# Side-chain replacements in a nanobody against a cupin protein

A tryptophan stands out among the mostly smaller side chains at the modelled binding site of the target, a cupin domain-containing protein from Hyphomicrobiales. The binder is a nanobody of 122 residues, with three variable loops, CDR1 to CDR3. Every structure and outcome here is computed, and none is measured.

Target sequence: MQIIDHNLQPTEEWRPGVSTRMRVSAVTEAATLCIFEQWVAPGSGTRTHTHPVEEVLTVLEGQAELWLDDERETVSTGQSVIVPAGRWHGFRNAGSATLHMQAILAAPTFEASFEGQPEVTRNWATAKA

Starting nanobody: QVQLQESGGGLVQAGGSLRLSCTTSGFTDRILTVSWFRQAPGEEREFVGAIIVKVDLTYYADSVKGRFTISRDNAKNTFYLQMNSLKTEDTAVYYCAALTIIKELGELYKYWGQGTQVTVSS

Modelled complex:
């Protein structure tokens, strides 16, 4: 039995106003899933992007304005959204308090492609020349 | 030197089949996933499918599900994309990519091949 103590895991600022803690991933020996949480300052969030795998986004506390292709919805505490693989999406904290979100991806690591940028730089590096 | 080399592209009639190969070499870090993407002229790169290497679990974009299959041959360090029932919409440059991890650092690296052209004629 492998136990992961989340209190020993660091927080990273993935972009201004977005603090991330990777809870479960290949780094902690997961084979097929990764789970991370984000604390998102008012007005912060992510640009439109896509993943090669299914993602579940859950609001643990707060409100997110979330978009999936052309659809837009407010997602609040206790609600989840299923983002099918390859669908373009993003979110923003449109409220005045910190947004606490959880993401689960059906891959052992986080991988994303951002609109207008074919390469994702978050949580990995390109090969050395 | 880390390399991914695609091969097996070409011209095929609609309804036909092709098998693409992605041969990996020079990897010292553990490969977590191998993915296939495609890009038609003037379009953004599109996810096609992937394999999670540790457990041989595969998943596919809806547009190719049921027609494309990913497999591998560990003895040859090669991953395959079997493309059946090809459509003119499948015409694109196909790329393979490998996501790796340096386990002692927790750092992830993604490597891309050069691409192979697939053209499906009606």

Residues are numbered sequentially along each chain, not by an antibody scheme. Each variant is built on the running best, initially the starting nanobody, and compared with it.

## L108W

The L108W variant is predicted to leave the nanobody less able to bind. In CDR3, L108 rests against target T109 and W124, and its backbone hydrogen-bonds to that of target A125. With tryptophan, no reliable binding orientation emerges, perhaps because the broad ring cannot fit where leucine does. Leucine stays.

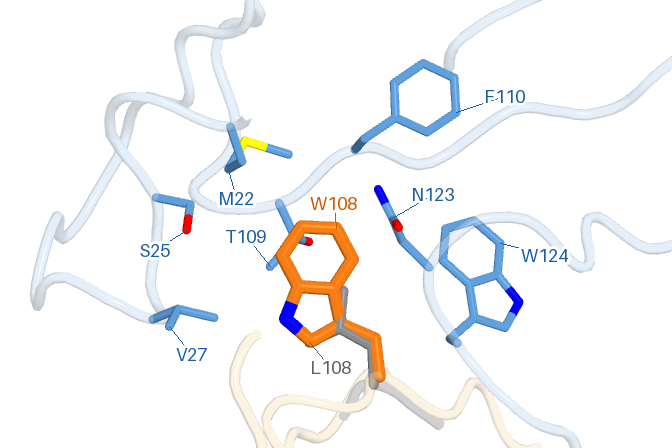
L108W is laid onto the earlier pose, with the old side chain gray, the new one orange, and target residues, including T109 and W124, blue. Only one of the repeated predictions is pictured each time, with dashes for its possible hydrogen bonds; only those that persist from model to model count as bonds in the text.

## L99I

For L99I, the takeaway is that predicted binding improves. Leucine at this CDR3 position lies against target T109, whereas isoleucine lies against the target strand residue E111. The two are isomers, so the gain probably comes from shape: isoleucine branches closer to the backbone. L99I enters the running best.

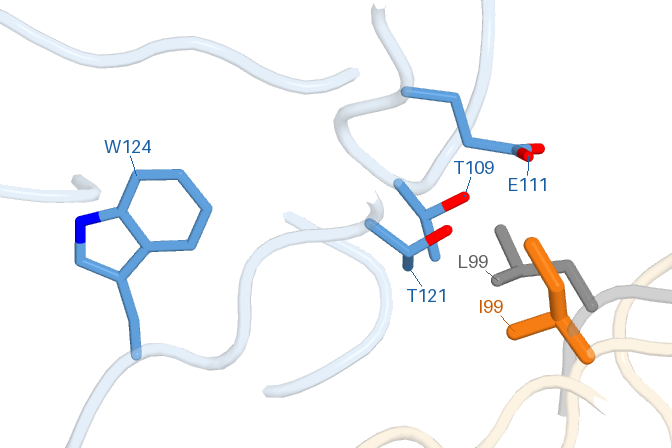
L99I is shown with target T109, E111, T121 and W124.

## T33I

The computed verdict on T33I is beneficial. In CDR1, threonine only grazes target P108, while isoleucine settles against it. Exchanging a hydroxyl for an ethyl group adds reach and nonpolar surface, which plausibly suits the proline ring. T33I is carried forward with L99I.

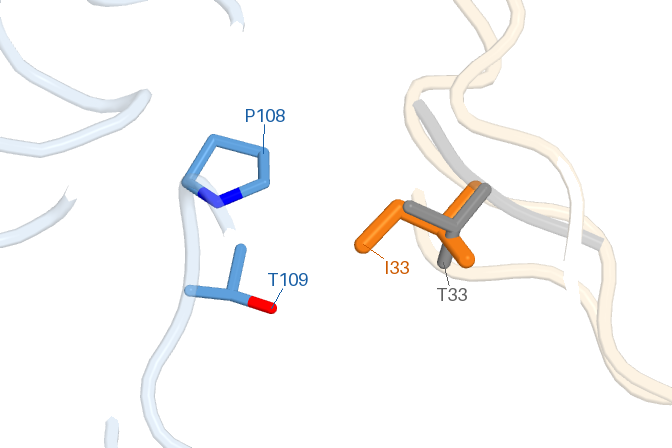
T33I is shown beside target P108 and T109.

## L108A

The model reports impaired binding for L108A. In the running best, L108 contacts target T109 and makes a backbone hydrogen bond to target N123. Alanine preserves the bond but loses the packing, presumably because it is too short. A new contact between binder I101 and target A26 does not make up the difference, and leucine is retained.

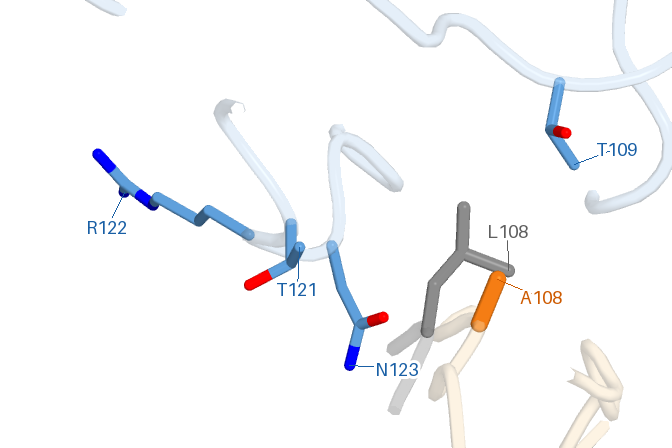
L108A is shown with target T109, T121, R122 and N123.

## Y59W

In prediction, Y59W looks like a step backward. The CDR2 tyrosine lies against target P52 and V53. Tryptophan meets target V53 and A107 and hydrogen-bonds to the P52 backbone, while binder K103 gains packing against target E29. Lost packing on the proline may outweigh these additions, so new contacts need not mean a better design. Tyrosine stays.

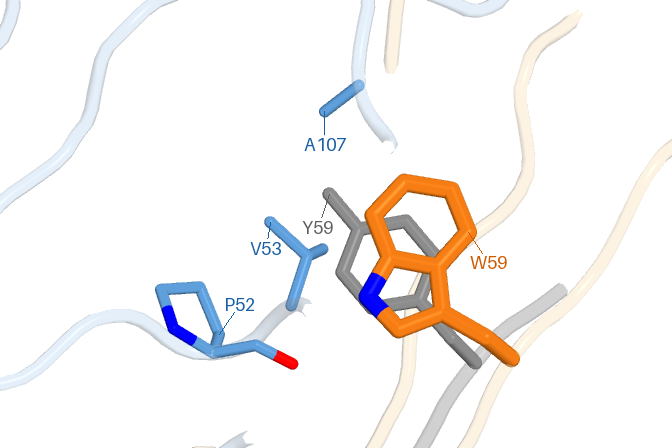
Y59W is shown with target P52, V53 and A107.

## K103R and L108Q

Together in CDR3, K103R and L108Q strongly disfavor predicted binding. Beforehand, K103 forms a salt bridge with target E29, and L108 engages target T109 and N123; afterward, the nanobody cannot be placed reliably. Arginine keeps the positive charge, whereas glutamine makes a nonpolar contact polar, but their effects cannot be separated. Neither is kept.

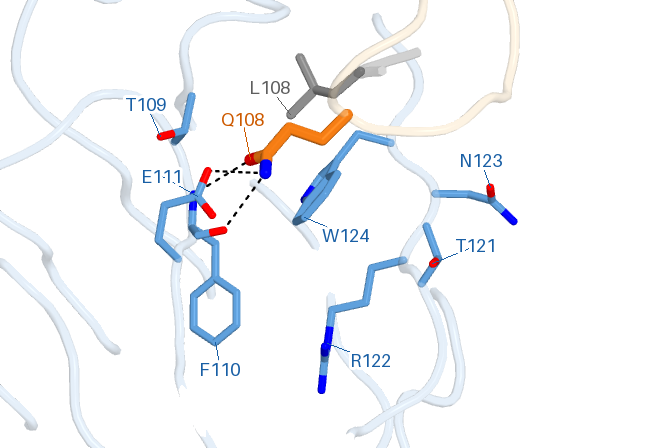
L108Q is shown among target residues including T109, N123 and W124.

## L105N

The L105N variant is expected to leave the nanobody about as able to bind as before. This CDR3 leucine merely brushes target T126, and asparagine makes no lasting contact. There is apparently little packing to lose, and the running best is unchanged.

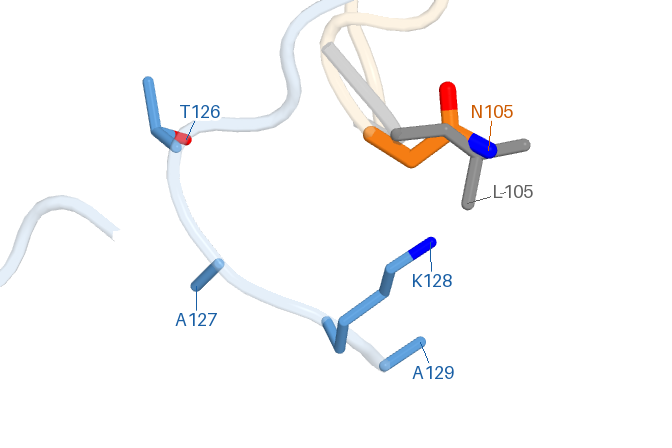
L105N is shown near target T126 through A129.

## I52F and K103H

The takeaway for I52F with K103H is that predicted binding deteriorates sharply. In CDR2, I52 sits against target T32 and P108, while binder K103 pairs with target E29. The variant has no dependable pose. Phenylalanine may crowd its neighbors, and mostly uncharged histidine is a poor salt-bridge partner; either or both could be responsible. Both are dropped.

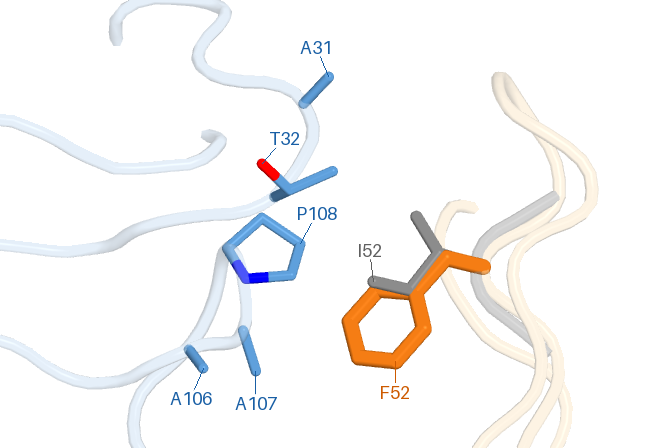
I52F is laid onto the earlier pose near target A31, T32 and P108.

## L108P

The computed verdict on L108P is severely detrimental. Leucine's packing on target T109 and backbone bond to target N123 give way to an uncertain pose. Proline restricts the backbone and lacks an amide hydrogen, so it may disturb the loop as well as the packing, unlike alanine. It is not carried forward.

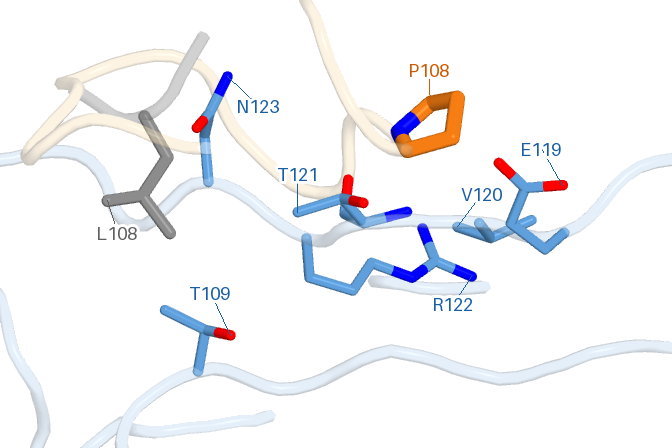
L108P is laid onto the earlier pose near target T109, T121 and N123.

## G106L

For G106L, the model indicates impaired binding. The CDR3 glycine lightly touches target V27, W124 and T126, whereas leucine presses against target V27, T109 and W124. The nanobody shifts: its Y109 now packs against and hydrogen-bonds to target E111, but its K110 loses the salt bridge to that glutamate. The added bulk seems to displace a better arrangement, and glycine stays.

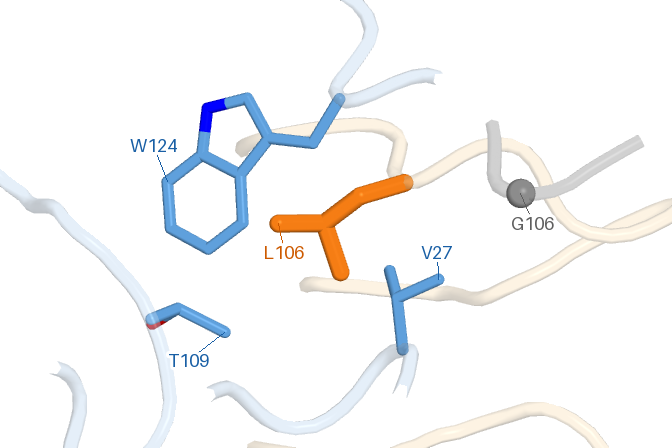
G106L is shown with target V27, T109 and W124, the old binder laid onto the new pose.

## I99M

As modelled, I99M looks like a large step backward. Isoleucine rests on target E111, but methionine yields no trustworthy placement. Since methionine is also nonpolar, its longer, unbranched and more flexible chain is a likely cause. Isoleucine remains.

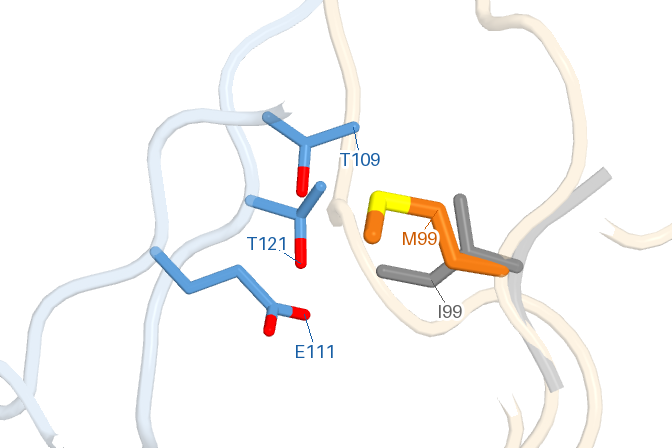
I99M is laid onto the earlier pose beside target T109, E111 and T121.

## D29F and I101V

Within the binding loops, D29F and I101V together disfavor predicted binding. Position 29 in CDR1 has no persistent target contact with either side chain. In CDR3, I101 reaches target V27, a contact the shorter valine loses. That loss is a plausible cause, though an indirect effect of D29F cannot be excluded. Neither is retained.

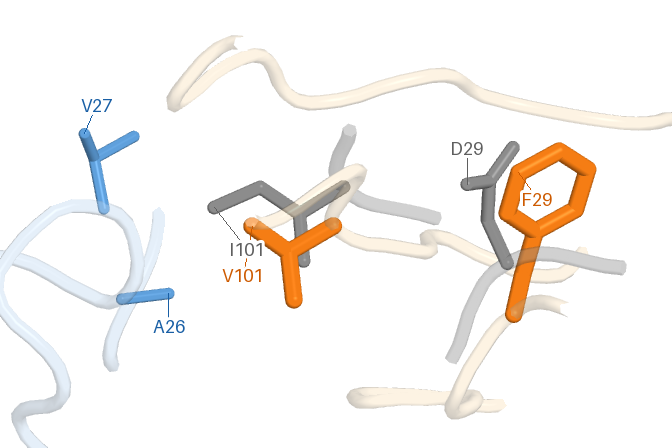
I101V and D29F are shown with target A26 and V27.

## I99H

The I99H variant is predicted to leave the nanobody far less able to bind. Where isoleucine packs against target E111, histidine only skims target T109, E111 and T121. Binder I33 gains contact with target T109, yet the flat, polar ring appears a poor substitute for a branched hydrocarbon. The running best stands.

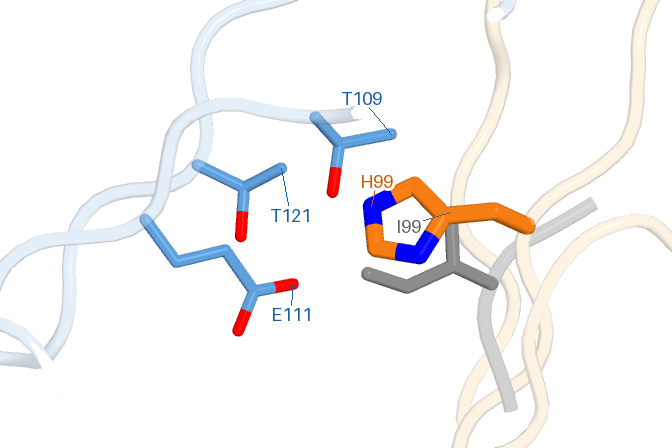
I99H is shown with target T109, E111 and T121.

## I101A

The model reports greatly impaired binding for I101A. Isoleucine leans on target V27, and with alanine no convincing pose is found. Made alone, this replacement supports the inference that position 101 needs enough nonpolar length to reach that valine. Isoleucine is kept.

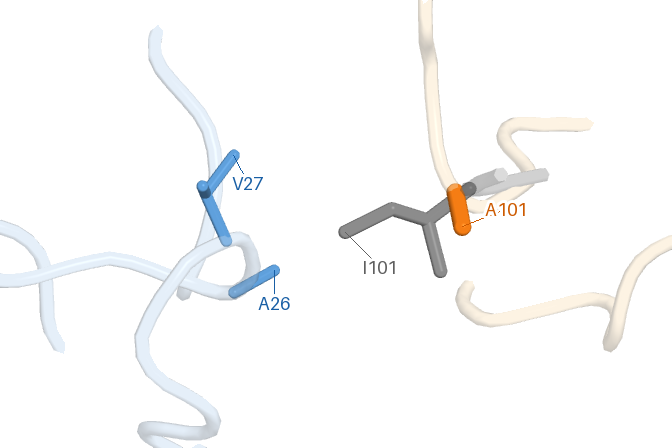
I101A is laid onto the earlier pose beside target A26 and V27.

## I99Q and L108H

In prediction, I99Q with L108H looks like a major setback. The original side chains meet target E111 and T109, respectively, while the variant's orientation is unresolved. Both replacements put polar groups where hydrocarbon packs, which may explain the result without apportioning it. Both are discarded.

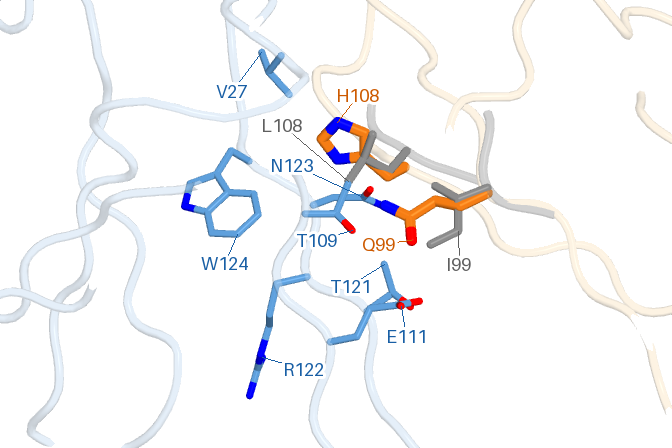
L108H and I99Q are laid onto the earlier pose near target T109, E111 and N123.

## E104D and L105I

Within CDR3, E104D and L105I strongly disfavor computed binding. Binder E104 has no stable target contact and L105 scarcely reaches target T126, yet the variant cannot be positioned with confidence. The contacts do not explain this result. Neither replacement is kept.

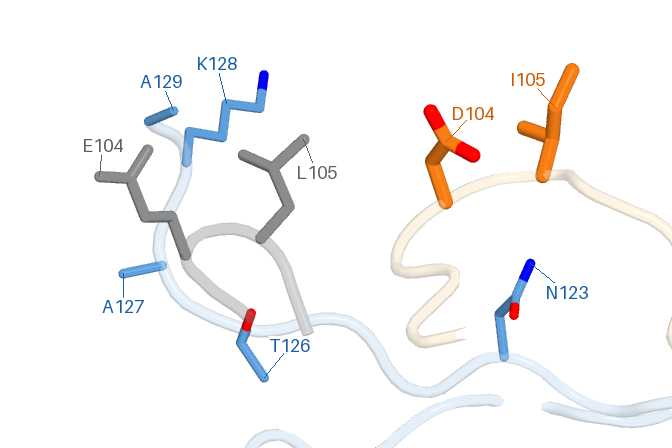
L105I and E104D are laid onto the earlier pose near target N123, T126 and K128.

## L32V and Y109F

The L32V and Y109F variant is expected to leave the nanobody better able to bind. In CDR1, valine keeps leucine's contact with target A26. In CDR3, Y109 has no consistent contact in the running best, and phenylalanine just grazes target N123. These small differences do not clearly explain the gain, and neither replacement can take sole credit. Both are carried forward.

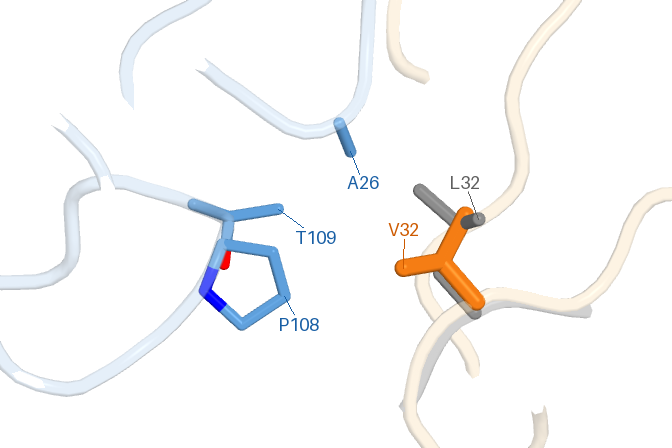
L32V is shown with target A26, P108 and T109.

## L32V, T33I, L99I and Y109F together

The best design overall carries these four replacements. It ranks far above the start in predicted binding, and its interface is modelled with moderate confidence.

Final nanobody: QVQLQESGGGLVQAGGSLRLSCTTSGFTDRIVIVSWFRQAPGEEREFVGAIIVKVDLTYYADSVKGRFTISRDNAKNTFYLQMNSLKTEDTAVYYCAAITIIKELGELFKYWGQGTQVTVSS

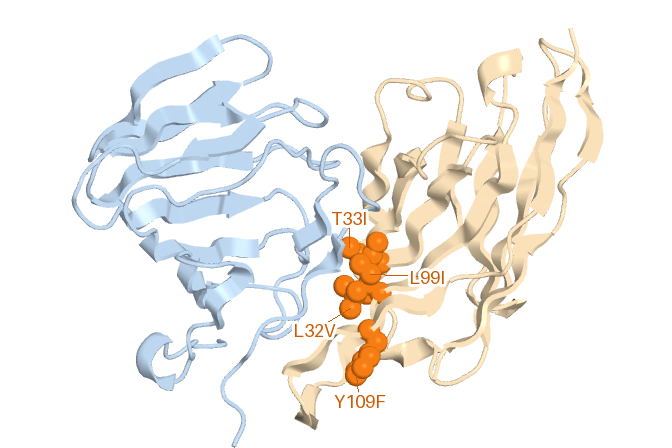
The final complex is shown with the target pale blue, the binder pale orange, and the side chains that differ from the start as orange spheres.

The predictions favor branched, nonpolar side chains against target V27, P108, T109 and E111. On the binder, that means isoleucine at 33 for P108 and T109, isoleucine at 99 for T109 and E111, isoleucine at 101 for V27, and leucine at 108 for V27 and T109, with its backbone bonding to target N123. Tyrosine is preferred to tryptophan at binder position 59, beside target P52 and V53. Binder V32 and F109 are supported only as a pair.

Other modelled contacts are not tested individually. Binder K103 and K110 form salt bridges with target E29 and E111, and binder I52 meets target T32 and P108. The nanobody's framework residues F37, E44 and F47 touch target E119, G116 and P52, respectively.

On the binder, the predictions argue against leucine in place of G106, a shortened side chain at 101, methionine or histidine at 99, and tryptophan, alanine or proline at 108. Nonpolar character alone appears insufficient: the favored side chains also have the length and branching to match this surface.